Client: The target is a bacterial acyl carrier protein: MDKETLKSKVLKVVSDVLPEIDVDNIDMSAELTKKYGINSVSVIQIIVALEQEFGILYEDSELALGLYYDMNDLVDSVAAKVK

The starting nanobody, numbered sequentially along its chain, is: EVQLVESGGGLVQAGGSLRLFCAASGFTISNYLVAWLRQAPGKRREWVAYIAPDGRTRYADSVRDRFTISRDNAKNTVSLQMNSLKPEDTAIYFCAAIDVNPSRSRSGRGREVHWGQGTQVTVSS

This is the structural model for those sequences.
Amino acid sequence: MDKETLKSKVLKVVSDVLPEIDVDNIDMSAELTKKYGINSVSVIQIIVALEQEFGILYEDSELALGLYYDMNDLVDSVAAKVK
Amino acid sequence: EVQLVESGGGLVQAGGSLRLFCAASGFTISNYLVAWLRQAPGKRREWVAYIAPDGRTRYADSVRDRFTISRDNAKNTVSLQMNSLKPEDTAIYFCAAIDVNPSRSRSGRGREVHWGQGTQVTVSS
Repeated sequence: MDKETLKSKVLKVVSDVLPEIDVDNIDMSAELTKKYGINSVSVIQIIVALEQEFGILYEDSELALGLYYDMNDLVDSVAAKVK
Repeated sequence: EVQLVESGGGLVQAGGSLRLFCAASGFTISNYLVAWLRQAPGKRREWVAYIAPDGRTRYADSVRDRFTISRDNAKNTVSLQMNSLKPEDTAIYFCAAIDVNPSRSRSGRGREVHWGQGTQVTVSS
């Protein structure tokens, strides 16, 4: 799966979980907490949804909000786990 | 009519134990991923532990081996056993019930989250 397809699928998952995020106009480099209001519950919601969508598993330590500064960090975390 | 209520908080000395409860009414708690989160004064709310509908549990590194999350389906509750408490565990503890059903996500309604009001845990040295 190429990077653009992966990014699109990840953004679709994010918008399914948090419909208030406008992924069509998303700033991939913006700080998630400040720009998009993502918090510790949002991160759990997104990660669980990503695990379901891609059939992947995150480690417990990877559920920490502080690991994900921007949307690129989320996409990269999925890329590291898919083949 | 949907409600999630935390209980069991209080004041305890370092090294002590508390058991928190999260009771659901108006929905079946075992159909949800239930997370405990905590918020210390002046800090952001952080996750502590969760139990998924299939029973899988996960823990933040700061509480692993000291806290145990469990679910009692007959009582429609989730509990958090907190052992070897430290002053840094002082916080308001919240439970959240998160709908992790993929069908609901795909319908464009987002994943439903029910929150409790929180219960204070204070650990004195």

Consultant: Every structure and binding outcome here is a prediction from a modelled interface, not a measurement.

Client: Tell me whether I98→L + S103→E affects binding. In the binder's CDR3, I98 rests against target V41 and Q45, while S103 has no steady partner.

Consultant: It seems to: predicted binding improves, and this mutant becomes the baseline. L98 keeps those contacts and also reaches target I44, while E103 stays free. Leucine branches farther from the backbone and may fit this helical patch better, though neither replacement is tested alone.

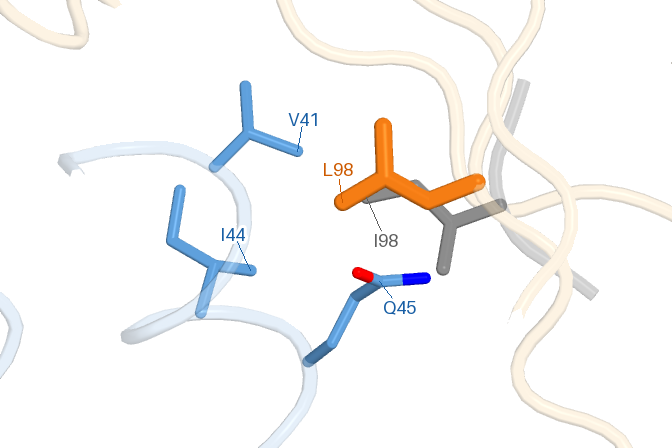
I98→L beside target V41, I44 and Q45, with the old side chain gray, the new one orange and target residues blue. Throughout, dashed lines are the polar contacts of just the one model drawn; the text goes by what most predictions agree on, which may be fewer bonds.

Client: Would R111→L hurt the binder's grip? R111 lies against target V17.

Consultant: No, it should improve it, so the replacement joins the baseline. L111 touches target V17 and Q45 and forms a backbone-to-backbone hydrogen bond with V17. The backbones of binder D99 and E112 also bond to Q45. A compact, nonpolar side chain probably lets the loop settle closer.

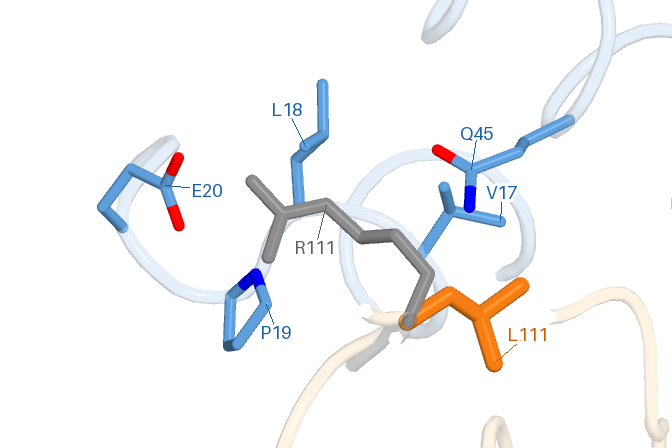
R111→L beside target V17, P19 and Q45.

Client: Does L98→W + E112→Q leave affinity intact? L98 sits against target V41, I44 and Q45, and E112's backbone bonds to Q45.

Consultant: No, predicted affinity drops sharply, and no reliable bound arrangement emerges. Tryptophan may be too bulky for leucine's place, but the replacements' effects cannot be separated.

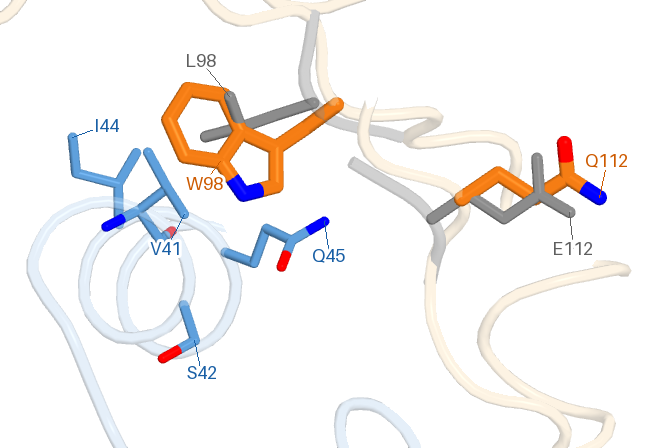
L98→W + E112→Q laid onto the baseline pose, near target V41, I44 and Q45.

Client: Tell me whether G110→Q affects binding. G110 only grazes target D16, V17 and P19.

Consultant: It seems to: modelled binding weakens greatly. Q110 meets target P19 and binder L33 gains target V48, but binder L111 loses its backbone bond to V17. Glycine may permit a loop shape that a side chain disturbs.

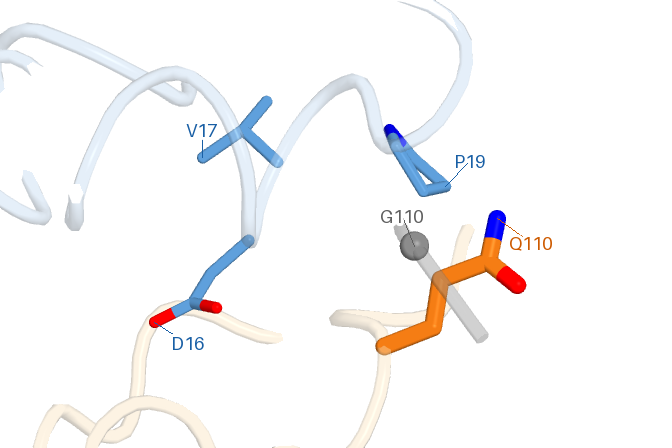
G110→Q beside target D16, V17 and P19.

Client: Would Y50→N, in CDR2, hurt the grip? Y50 leans on target I44 and L63.

Consultant: Yes, it is expected to weaken binding severely. N50 hardly reaches either residue. Binder R58 also loses its salt bridge to target D60, and binder P102 its contact with target Q52. Small, polar asparagine likely cannot cover this hydrophobic patch as the aromatic ring does.

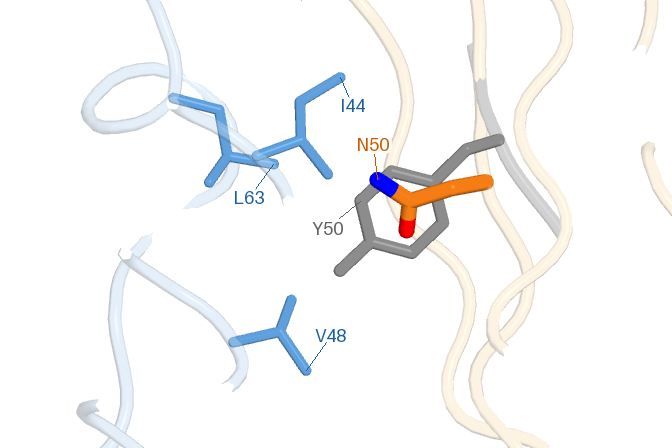
Y50→N beside target I44, V48 and L63.

Client: Does Y59→N + G110→W preserve affinity? The backbone of Y59, in CDR2, bonds to target D60, and G110 skims target D16, V17 and P19.

Consultant: No, computed affinity falls steeply, and the binder cannot be placed with confidence. Tryptophan could distort the loop at 110, as glutamine seems to, though losing Y59 may contribute.

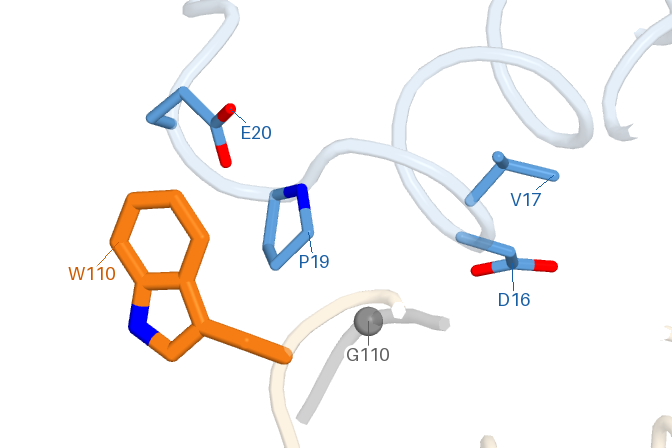
G110→W laid onto the baseline pose, near target D16, V17 and P19.

Client: Tell me whether L98→I + L111→N changes binding. L98 touches target V41, I44 and Q45, while L111 touches target V17 and Q45 and bonds to V17's backbone.

Consultant: It seems to: predicted binding is much weaker. I98 retains only Q45, and N111 only the backbone bond. Binder D99 and E112 lose their bonds to Q45. The leucines' nonpolar packing may hold the loop in place for those bonds, but each one's share is unclear.

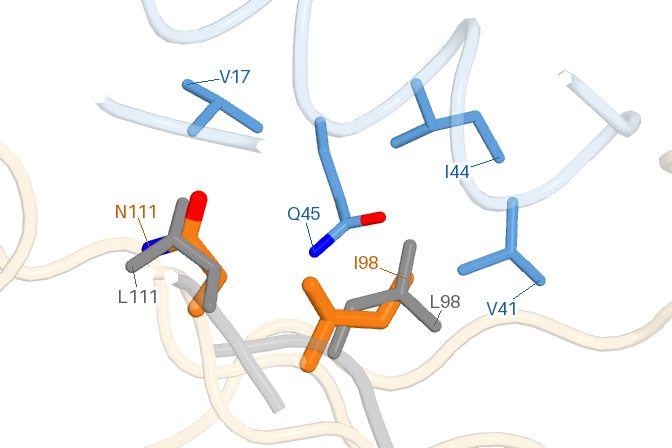
L98→I + L111→N beside target V17, V41, I44 and Q45.

Client: Would G110→I loosen the grip? The glycine lightly brushes target D16, V17 and P19.

Consultant: Yes, it should weaken binding greatly. I110 rests on target P19, but binder L111 loses its bond to V17 and its contact with target Q45, and binder E112 loses its Q45 bond. Polar and nonpolar replacements both fare poorly, suggesting a problem of space or backbone shape.

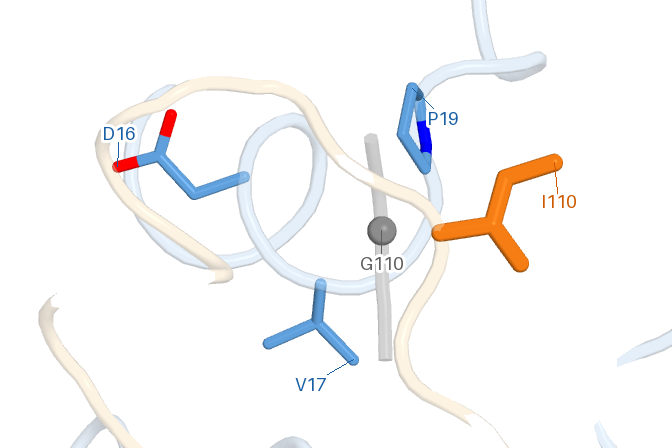
G110→I beside target D16, V17 and P19.

Client: Does L98→I + G110→D leave affinity intact? L98 contacts target V41, I44 and Q45, and G110 is just within reach of target D16, V17 and P19.

Consultant: No, predicted affinity drops heavily. I98 loses I44, and D110 only grazes P19. Binder L111 and E112 lose the same contacts as with G110→I, which suggests a similar loop disturbance, although both replacements may matter.

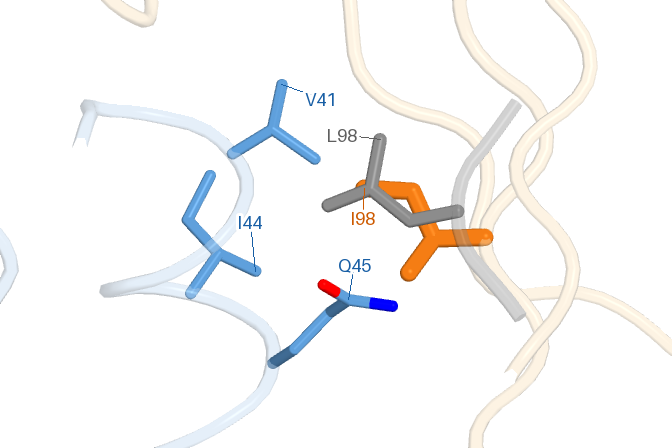
L98→I beside target V41, I44 and Q45.

Client: Tell me whether R58→G affects binding. This CDR2 arginine forms salt bridges with target E51 and D60, bonds to the backbone of target Y58, and lies against D60 and L63.

Consultant: It seems to: modelled binding weakens drastically, leaving no trustworthy pose. Glycine offers neither charge nor reach, so the binder probably loses an anchor on this acidic patch.

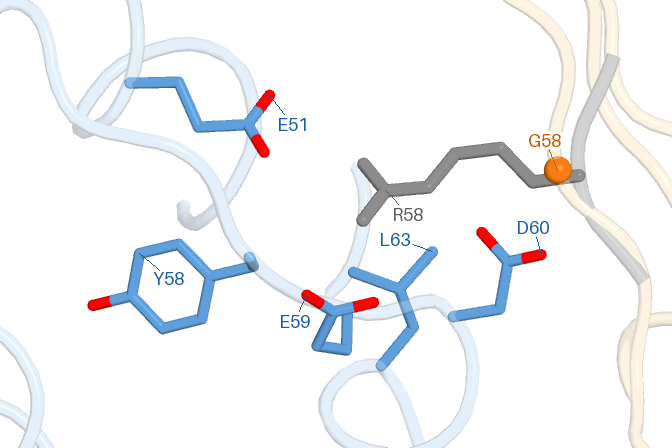
R58→G beside target E51, Y58, D60 and L63.

Client: Would S105→A hurt the grip? S105, in CDR3, makes only glancing contact with target D16 and V17.

Consultant: No, it is predicted to improve it, and this mutant becomes the baseline. A105 settles against D16, although binder L111 no longer touches target Q45. A methyl group may fit closely without the cost of burying serine's hydroxyl.

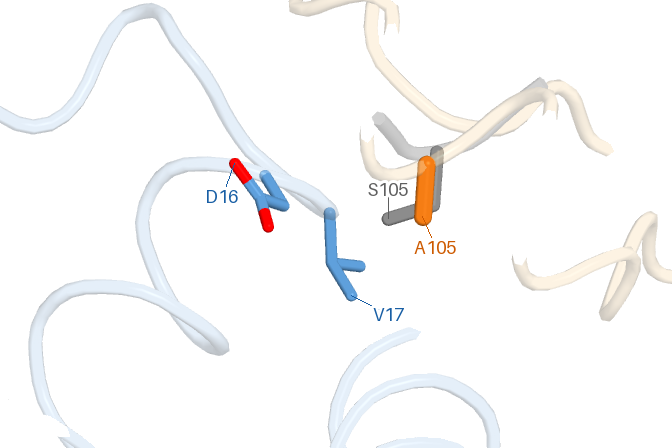
S105→A beside target D16 and V17.

Client: Does V100→W preserve affinity? V100 sits on target V48, and its backbone bonds to target Q52.

Consultant: No, computed affinity drops sharply. W100 touches target V48, A49 and Q52 and hydrogen-bonds to Q52. However, binder W47, P102 and E112 lose their respective contacts with target D60, Q52 and Q45. The large ring seems to gain local contact by displacing other parts of the interface.

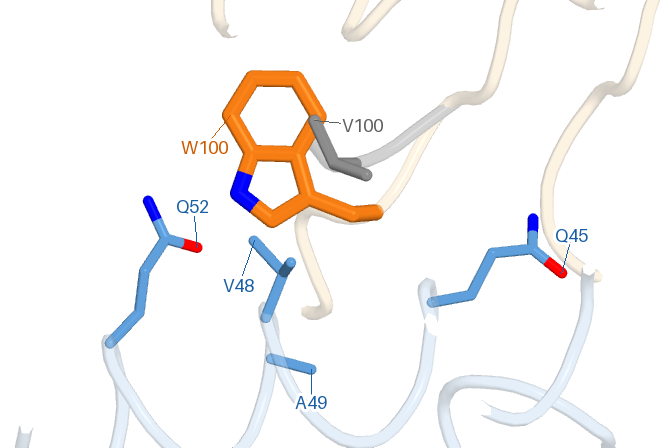
V100→W beside target V48, A49 and Q52.

Client: Tell me whether D99→N + G108→E affects binding. D99's backbone bonds to target Q45, and G108 brushes target P19.

Consultant: It seems to: predicted binding is far weaker, with no dependable pose to inspect. Either replacement might reshape CDR3, but the cause is unresolved.

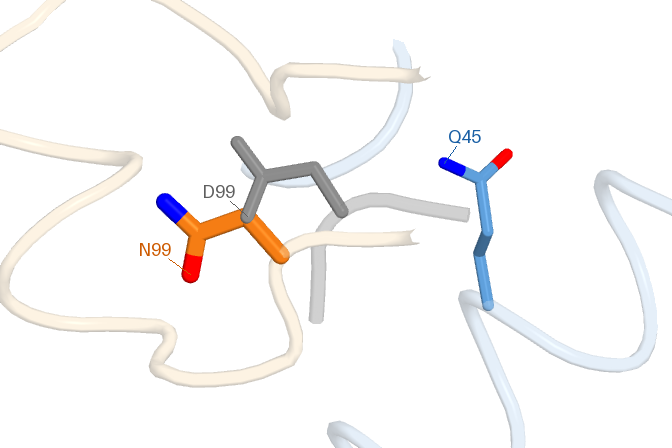
D99→N beside target Q45.

Client: Would G108→S + R109→S hurt the grip? Both binder residues scarcely reach target P19.

Consultant: Yes, it should weaken binding substantially. Both serines still graze P19, so the contacts do not explain the result.

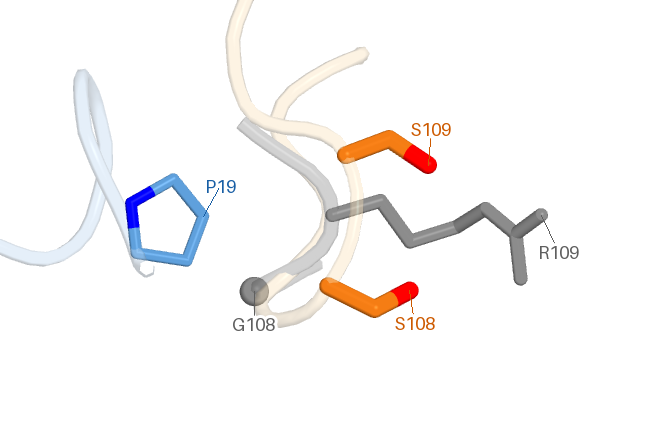
G108→S + R109→S beside target P19.

Client: Does E112→Y leave affinity intact? E112 bonds to target Q45 through its backbone.

Consultant: No, predicted affinity drops. Y112 keeps that bond, and binder G110 even gains a backbone bond to target D16. These contacts leave the decline unexplained.

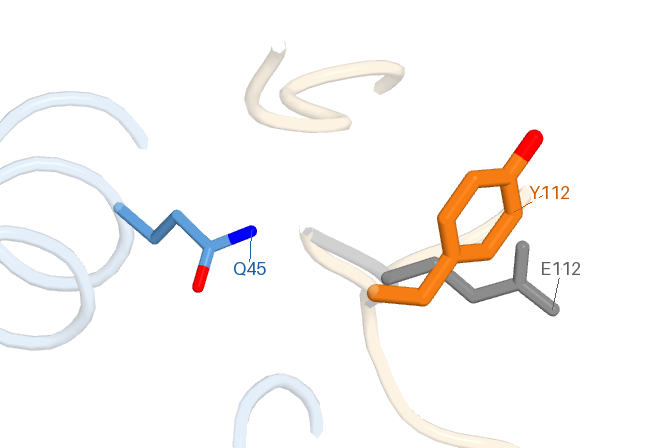
E112→Y beside target Q45.

Client: Tell me whether Y59→N + D99→H changes binding. The original residues' backbones bond to target D60 and Q45, respectively.

Consultant: It seems to: modelled binding weakens greatly, and no convincing complex emerges. These side chains may support the loop shapes that position their backbones, though neither replacement is isolated.

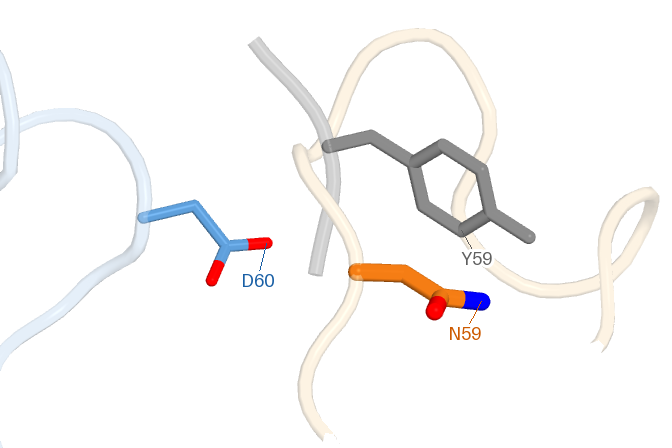
Y59→N beside target D60.

Client: Would L98→R + V100→L hurt the grip? L98 meets target V41, I44 and Q45, while V100 touches target V48 and makes a backbone bond to Q52.

Consultant: Yes, binding is expected to be far weaker, and the binder's placement becomes uncertain. Arginine would bring charge to a largely nonpolar patch, and leucine could crowd position 100. Either may be responsible.

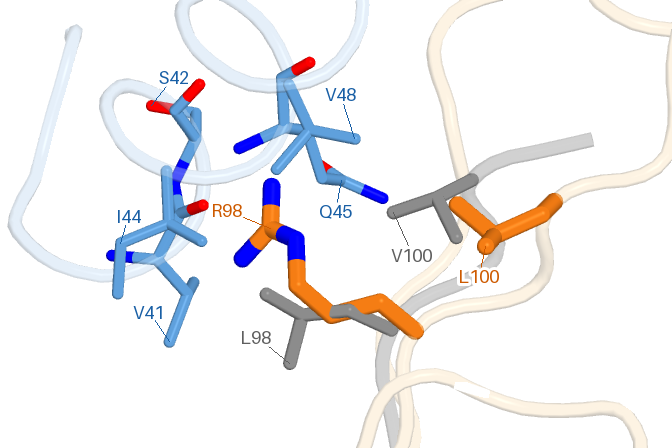
L98→R + V100→L laid onto the baseline pose, near target V41, I44, Q45 and V48.

Client: Which design comes out best overall?

Consultant: The baseline carrying I98→L + S103→E + S105→A + R111→L, which has a confidently modelled interface and is predicted to bind far better than the start: EVQLVESGGGLVQAGGSLRLFCAASGFTISNYLVAWLRQAPGKRREWVAYIAPDGRTRYADSVRDRFTISRDNAKNTVSLQMNSLKPEDTAIYFCAALDVNPERARSGRGLEVHWGQGTQVTVSS

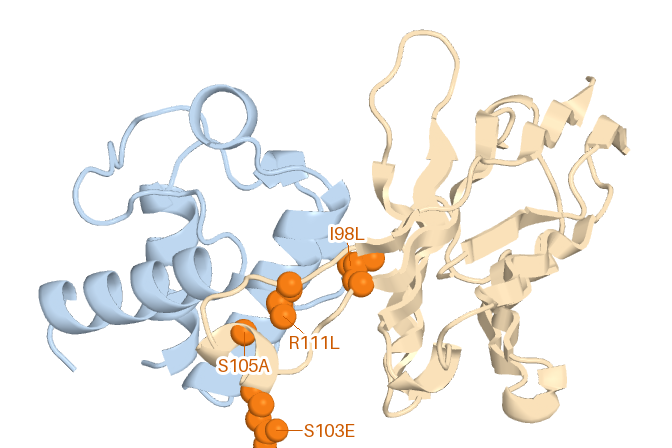
The final complex, with the target pale blue, the binder pale orange and side chains that differ from the start as orange spheres.

Client: What does this target want from a binder?

Consultant: The predictions favor well-fitted nonpolar cover for target V41, I44, V48 and L63. On the binder, that means leucine at 98, compact valine at 100 and an aromatic ring at 50. Framework residues L37, W47 and W115 add to that cover, though no mutant tests them. The target's acidic E51 and D60 favor a long, positive side chain at binder position 58.

Near target D16 and V17, the predictions favor a close-lying CDR3, with alanine at 105, glycine at 110 and leucine at 111. The loop's backbone bonds to target V17, Q45 and Q52 appear worth preserving, as does the binder's G108 and R109 pair, despite its faint contact.

They disfavor adding a side chain at binder position 110, trimming 50 or 58, and placing large aromatics at 100 or 112. Bulk or charge at 98 also looks risky, though that evidence comes from paired replacements. A new local contact is no guarantee of better predicted binding, particularly when it costs the loop a backbone hydrogen bond.